# Fitting a nanobody to ubiquitin-related modifier 1

The target was a eukaryotic homolog of ubiquitin-related modifier 1, a small protein with a ubiquitin-like fold. The site was one face of its β-sheet and the bordering loops, a mix of hydrophobic and polar side chains.

Target sequence: MNSELEITLNFSGGAELLFGKIKLHTVKLPSQETWCMKKLLVWIKENLLKERPELFLQGGTVRPGILVLVNNADWELVGQLDYNLQNKDEIVFISTLHGG

Starting nanobody: QVQLVESGGGLVQAGDSLRLSCAASGRYFRYFSMGWFRQALGKEREFVAVIEGIGGSTYYTDSVKGRFTISRDNAKNTVYLQMNSLKPEDTAVYYCARPYGDFDSDDVDESDVRYWGQGTQVTVSS

Predicted structure:
Amino acid sequence: MNSELEITLNFSGGAELLFGKIKLHTVKLPSQETWCMKKLLVWIKENLLKERPELFLQGGTVRPGILVLVNNADWELVGQLDYNLQNKDEIVFISTLHGG
Amino acid sequence: QVQLVESGGGLVQAGDSLRLSCAASGRYFRYFSMGWFRQALGKEREFVAVIEGIGGSTYYTDSVKGRFTISRDNAKNTVYLQMNSLKPEDTAVYYCARPYGDFDSDDVDESDVRYWGQGTQVTVSS
């Protein structure tokens, strides 16, 4: 039994600029906690986001124009903010609007 | 789920060219880096080339620079490896790879790969 969830976060399409231009982040989270996408977004804001949080998060969710994929599926297919993370999940955030 | 199917391997002579293809499933292909790795008999699988999904920049291991070209066709969900001036040391099983996310460097190793193809054999005789 793993004591940590290990997930990967990828920021692309310009979103990486808010994270010091680093696209890929391998993250270890305590597995004793339940991690949903909503909790993950707060964690990202507090631990990875370098600047301009309004360009990533709005109203407790991602800014409009950010595509969110969970294991190569649009997150709306798996419950969006309520999706519970699994070990080895690939979570991708792609800014699809230029200059956003 | 992403499935990767390689084709185009075979037996060729040193100095020949060969083009590998990899067909990927899924509708989000254009957002991800795609790459090629190879494994020679008795050796660890090693990075060969990667192409970014967004931006389209390419990166190569030193031993293939100037000889191999990676490219992609997003309309066909396909990535290619054009291999020119082949040498016996290029003999290996070549694997198509989809890394986690989109990479912008040649610092990609096996642990960065989410989905692998089954591999295609390339044999270069002297």

Residues are numbered sequentially along each chain, with no antibody scheme. The structures and binding effects described here, however plausible, were computed and never measured. The starting nanobody could not be placed on the target with confidence, and each step applied one or more swaps to the running best.

## The CDR3 backbone

The short version for step 1, Gly101Pro: worse predicted binding. Neither version had a reliable pose, so contacts offered no explanation. Proline may have restricted a loop that needed glycine's freedom. The starting design remained the running best.

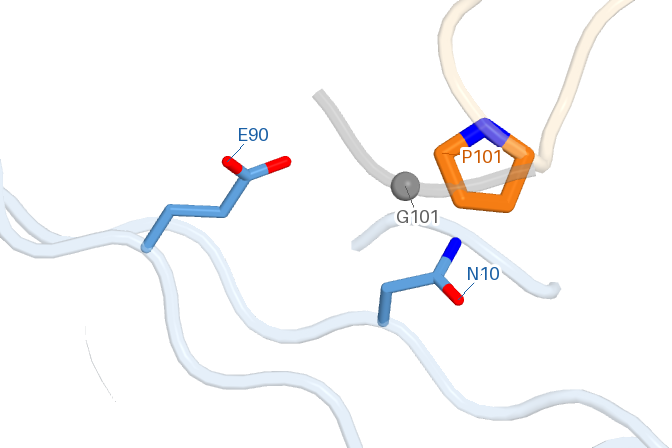
Gly101Pro near the target's Asn10 and Glu90, with the old side chain gray, the new one orange and target residues blue. The close-ups each come from a single predicted structure, whose polar contacts are dashed; the text counts only contacts that most of the models share.

According to the prediction, step 2's Val113Tyr made the binder better at holding the target, and it became the running best. The complex now had a credible pose, yet Tyr113 made no lasting contact with the target. Its ring may have helped indirectly, by supporting CDR3.

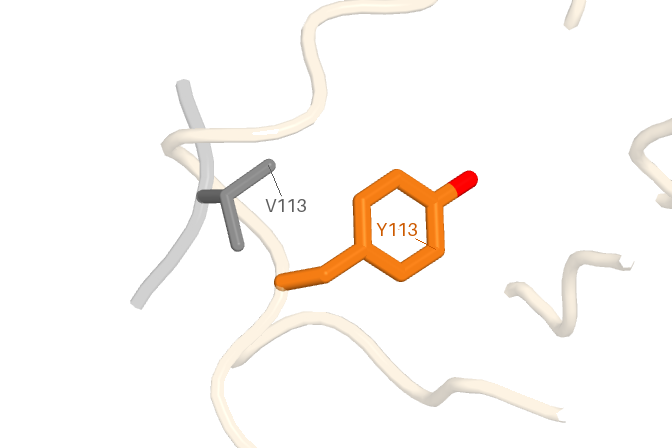
Val113Tyr, with no target residue close enough to draw.

## The loops across the sheet

For step 3, Tyr31Gln/Phe32Trp/Glu52His/Asp107Glu, the model expected binding to fall sharply. The binder's Tyr31 had rested on the target's Ile94 and Thr96, and its Glu52 had formed a salt bridge with Lys23. Phe32 had only grazed the target's Leu69 and Asn72, as Asp107 had Leu24. The variant had no dependable pose, perhaps because it gave up both a packing ring and a charge pair, and it was dropped.

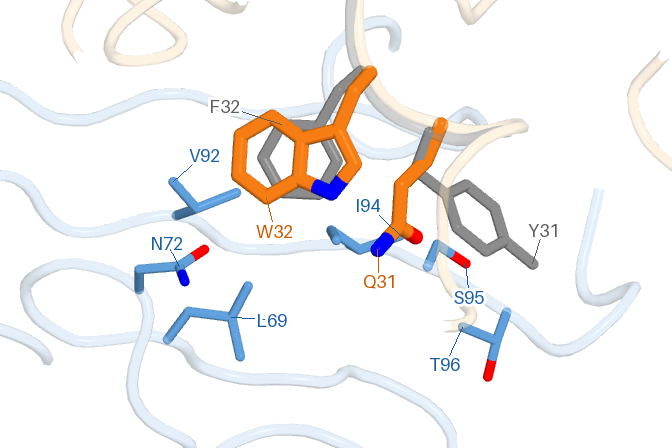
Tyr31Gln/Phe32Trp laid onto the earlier pose, near the target's Leu69, Asn72, Ile94 and Thr96.

Step 4, Phe32Asp/Asp104Tyr/Tyr115Lys, was computed to bind much worse and was also discarded. The binder's Tyr115 had lain against the target's Asn72, while Asp104 had brushed Lys21 and Lys23. The pose became uncertain. A carboxylate at binder position 32 would be an awkward neighbour for the target's Leu69, though no single swap could be blamed.

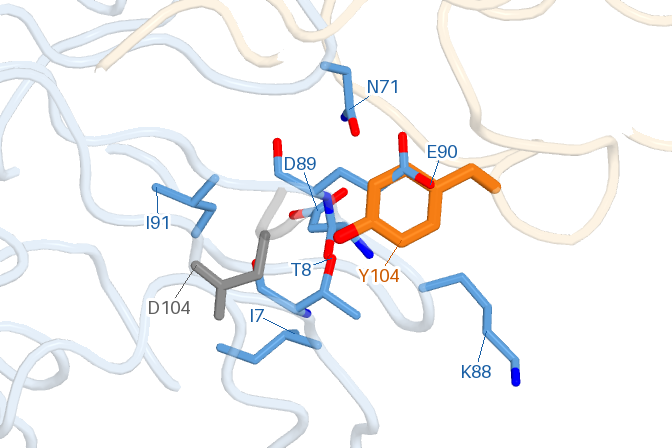
Asp104Tyr laid onto the earlier pose, with the target's Thr8, Asn71, Lys88 and Glu90.

Step 5, Phe32Leu/Tyr100Arg/Arg114Phe, was predicted to leave the binder far worse at holding the target. The binder's Tyr100 had hydrogen-bonded to the target's Thr8 and packed on Thr8, Leu24 and Glu90, while Arg114 had paired with Glu90. Removing both plausibly loosened this end of the site. No convincing pose remained, and the running best stood.

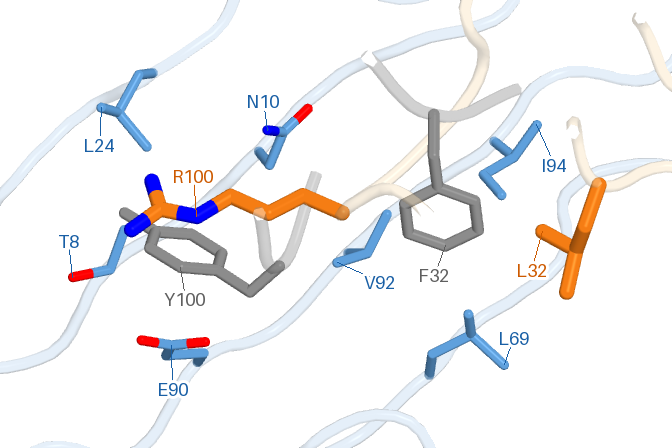
Tyr100Arg/Phe32Leu among the target's Thr8, Leu24, Leu69, Glu90 and Val92.

In step 6, Tyr100Lys/Asp102Ser/Asp104Gln/Tyr115Gln, expected binding again dropped steeply. Besides two tyrosines, the binder lost Asp102, which had made a backbone hydrogen bond to the target's Asn10, packed on Ser12 and Lys23, and formed a salt bridge with Lys23. Serine could keep a backbone bond but could not supply the charge. The variant could not be placed reliably and was set aside.

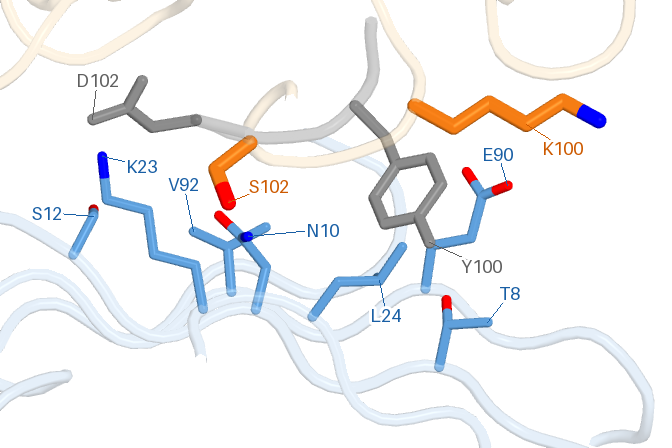
Tyr100Lys/Asp102Ser laid onto the earlier pose, beside the target's Thr8, Asn10, Lys23 and Glu90.

## CDR3 along Lys23 and Leu24

The short version for step 7, Phe103Leu: no real change in predicted binding. Phenylalanine had packed on the target's Leu24, whereas leucine only skimmed Lys23. That ring apparently contributed little, and the running best stayed as it was.

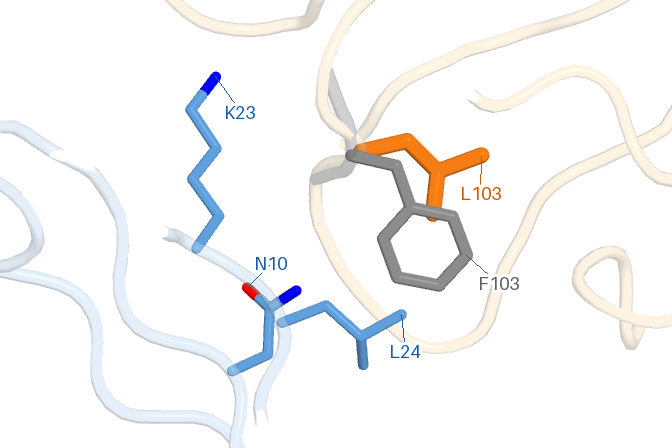
Phe103Leu beside the target's Asn10, Lys23 and Leu24.

According to the prediction, step 8's Glu52Tyr/Phe103Leu/Asp104Tyr weakened the binder's hold, and it was not kept. The pose was no longer trustworthy. Since Phe103Leu alone had been neutral, suspicion fell on the new tyrosines, which removed two acids near the target's Lys23, including Glu52 with its salt bridge.

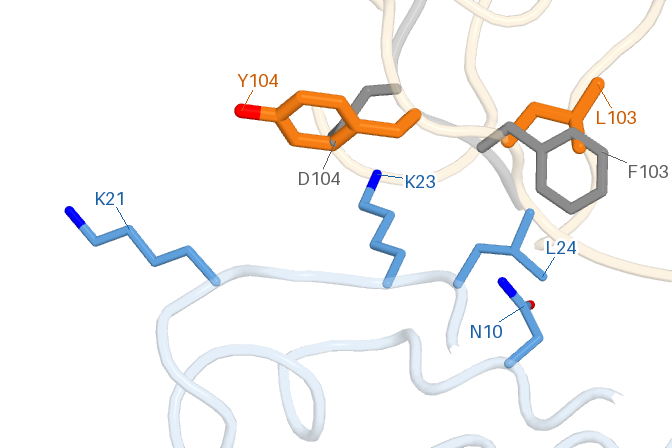
Asp104Tyr/Phe103Leu laid onto the earlier pose, near the target's Lys21, Lys23 and Leu24.

For step 9, Tyr100Lys alone, the model expected a large fall in binding. Lysine might seem a natural partner for the target's Glu90, but no secure pose emerged. In this background, the tyrosine's bond to Thr8 and its broad packing seemed to be worth more than a positive charge, so Tyr100 stayed.

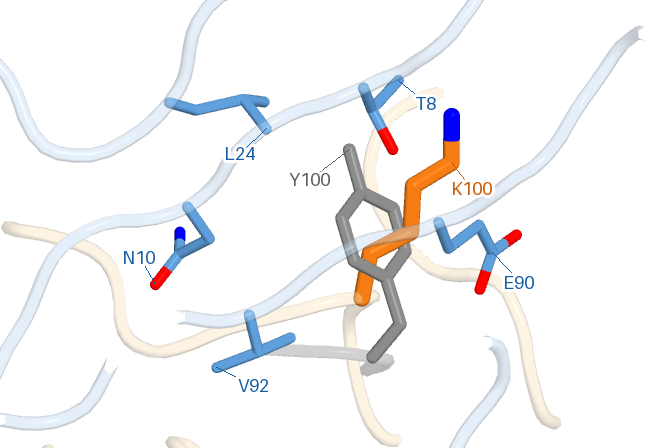
Tyr100Lys facing the target's Thr8, Leu24 and Glu90.

## CDR1 and the middle of CDR3

Step 10, Tyr28Phe, was predicted to bind worse and was rejected. The binder's Tyr28 had packed on the target's Leu67, and with phenylalanine the placement became doubtful. Only a hydroxyl had gone, and it had shown no hydrogen bond to the target, so the contacts did not explain the loss.

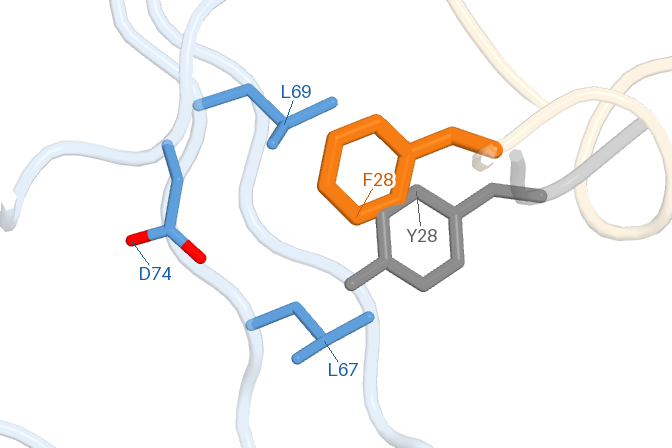
Tyr28Phe near the target's Leu67, Leu69 and Asp74.

Step 11, Tyr31Phe/Asp102Asn/Phe103Val, was predicted to make the binder much worse at holding the target. The swaps altered side chains that had met the target's Ile94, Thr96, Lys23 and Leu24, and left no reliable pose. Asparagine keeps aspartate's shape without its charge, making the salt bridge to Lys23 a reasonable suspect. None of the three was carried forward.

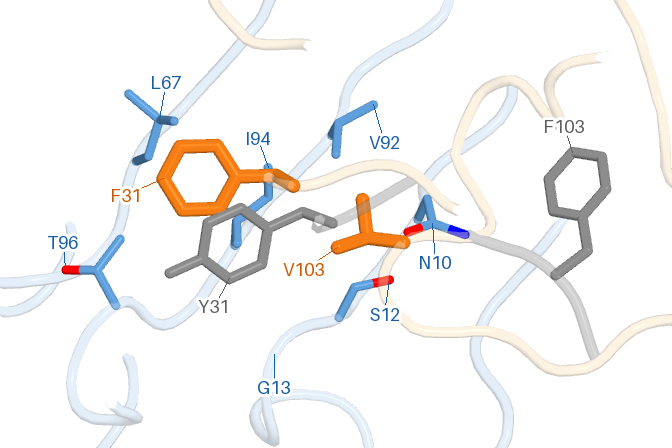
Tyr31Phe/Phe103Val with the target's Asn10, Ser12, Leu67, Ile94 and Thr96.

For step 12, Tyr100Lys/Phe103Leu/Asp104Ser, the model expected binding to rise, and this became the running best. Lys100 still packed on the target's Thr8 and Glu90, though without the tyrosine's hydrogen bond or its reach to Leu24. Leu103 lay on Leu24, and Ser104 just reached Lys23. Elsewhere, the binder's Tyr31 gained packing on Leu67, Phe32 on Val92 and Ile54 on Ser12.

Taken singly, Tyr100Lys had been predicted to hurt badly and Phe103Leu to do nothing, while Asp104Ser had not been tried alone. The gain therefore belonged to the combination, which perhaps let the nanobody settle closer to the sheet.

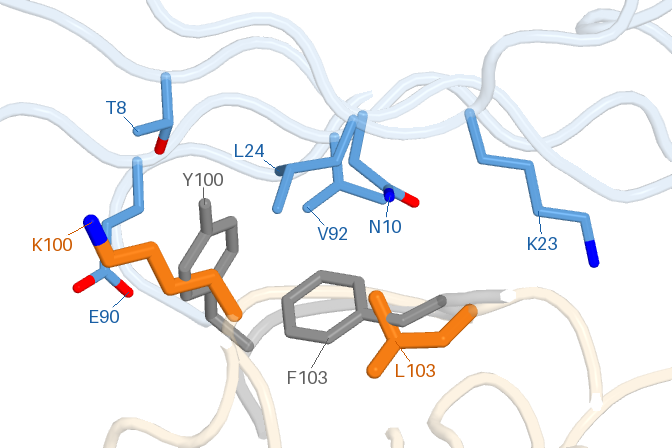
Tyr100Lys/Phe103Leu beside the target's Thr8, Lys23, Leu24 and Glu90.

The short version for step 13, Tyr28Lys/Lys100Asn/Asp102Gln: far worse predicted binding. The binder's Tyr28 had by now covered the target's Leu67 and Leu69, Lys100 had rested on Thr8 and Glu90, and Asp102 had still paired with Lys23. Disturbing all three anchors probably explained why no firm pose survived. The variant was dropped.

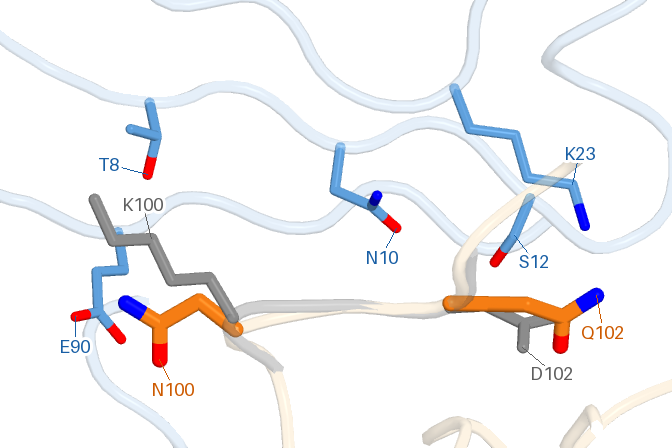
Lys100Asn/Asp102Gln laid onto the earlier pose, near the target's Thr8, Asn10, Lys23 and Glu90.

According to the prediction, step 14's Lys100Phe/Asp102Tyr/Leu103Tyr/Ser104Asp greatly weakened the binder's hold, leaving the running best unchanged. Three rings entered the stretch that had run from the target's Thr8 to Lys23 and Leu24, and the pose became unreliable. Crowding may have contributed, and the restored Asp104 apparently did not make up for losing Asp102.

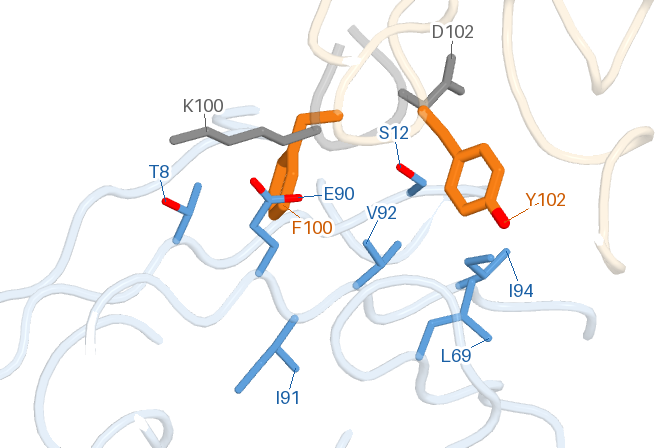
Lys100Phe/Asp102Tyr with the target's Thr8, Ser12, Glu90 and Val92.

## The flanks of CDR3 and the Asn72 edge

For step 15, Pro99Ala, the model expected binding to rise greatly, making it the running best. Neither proline nor alanine steadily touched the target. The binder's Tyr28 gained packing on Asn72, but Lys100 left Thr8, and Tyr115 lost hydrogen bonds to Asn72 and Glu90. These contacts did not account for so large a gain. Freeing the backbone from proline's ring may have let CDR3 relax.

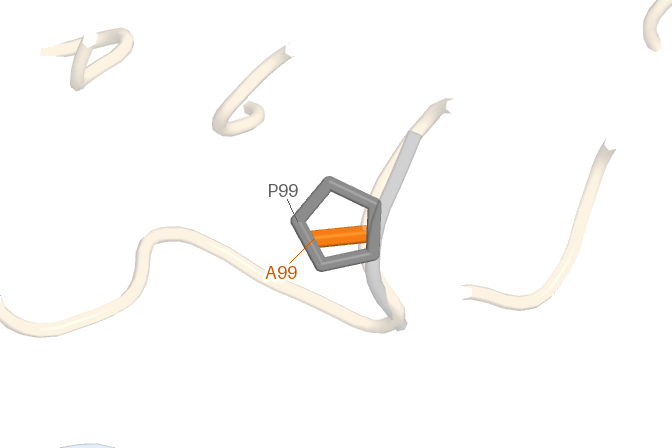
Pro99Ala, with no target residue near enough to show.

Step 16, Phe32Tyr/Ser104Asn/Asp112Asn/Arg114Asn, was predicted to bind better and took over as the running best. Tyr32 kept the packing on the target's Leu69 and Val92, and Asn112 kept that on Leu24. Where serine had hardly reached Lys23, Asn104 packed against it and hydrogen-bonded to the backbone of Lys21 and Lys23. Asn114 replaced the arginine's packing and salt bridge at Glu90 with a hydrogen bond.

The binder's Tyr115 also regained its bond to Asn72, while Tyr28 left Leu67. An amide suits exposed backbone, so Asn104 was an attractive explanation, but the four swaps were not separated.

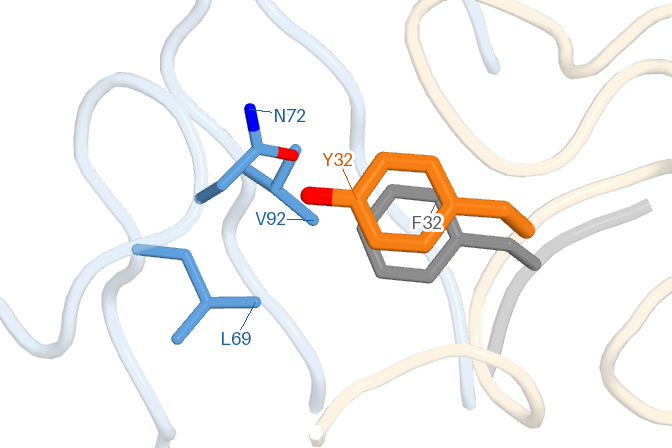
Phe32Tyr against the target's Leu69, Asn72 and Val92.

Step 17, Tyr115His, was predicted to leave the binder no better or worse at holding the target. Histidine lost the hydrogen bond to the target's Asn72 and found no lasting replacement, suggesting that the bond was dispensable. The running best kept Tyr115.

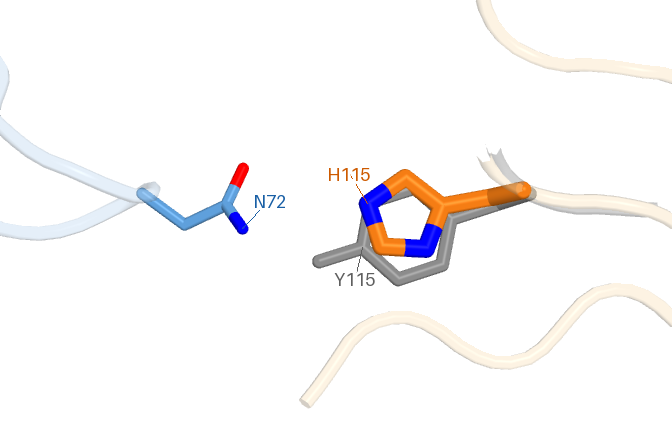
Tyr115His near the target's Asn72.

For step 18, Tyr28Arg, the model expected binding to fall steeply. Tyrosine had packed on the target's Leu69 and Asn72, whereas arginine lay on Leu67 and formed a salt bridge with Asp74. The binder's Tyr32 also gained a hydrogen bond to Asn72. The new polar contacts, perhaps discounted by competition with water, seemed not to repay the loss of tyrosine, and the swap was rejected.

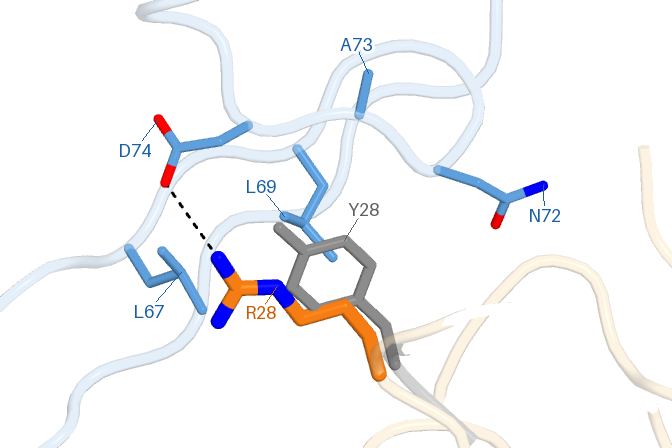
Tyr28Arg among the target's Leu67, Leu69, Asn72 and Asp74.

## The assembled interface

The best design overall came from step 16. It carried Phe32Tyr/Pro99Ala/Tyr100Lys/Phe103Leu/Asp104Asn/Asp112Asn/Val113Tyr/Arg114Asn, had a confidently modelled interface, and was predicted to bind far better than the start.

Final nanobody: QVQLVESGGGLVQAGDSLRLSCAASGRYFRYYSMGWFRQALGKEREFVAVIEGIGGSTYYTDSVKGRFTISRDNAKNTVYLQMNSLKPEDTAVYYCARAKGDLNSDDVDESNYNYWGQGTQVTVSS

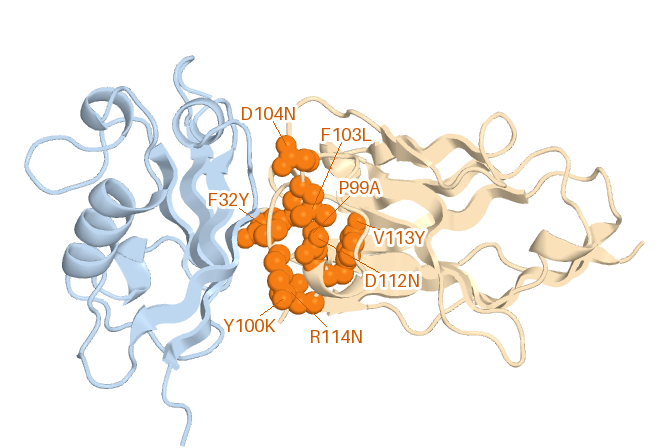
The whole final complex, target pale blue and binder pale orange, with side chains that differ from the start as orange spheres.

## What the target wants

The predictions favored aromatic CDR1 side chains over the target's hydrophobic patch: Tyr28 on Leu69 and Asn72, Tyr31 on Leu67 and Ile94, and Tyr32 on Leu69 and Val92. The binder's Ile54 added packing on Ser12 and Gly13.

Around the target's Lys23 they favored acids at binder positions 52 and 102, although neither was replaced on its own, with Asn104 bonding to the nearby backbone. Leucine at 103 and asparagine at 112 sufficed to cover Leu24. The binder's Lys100 and Asn114 met Glu90, but the lysine was favored only alongside swaps at 103 and 104. Arg98 and Tyr115 bonded to the target's Asn72, with histidine tolerated at 115. Away from direct contact, Ala99 and Tyr113 were preferred, probably for shaping CDR3.

The predictions argued against proline at binder positions 99 and 101, against removing the acids facing Lys23, and against replacing Tyr28, even to gain a salt bridge.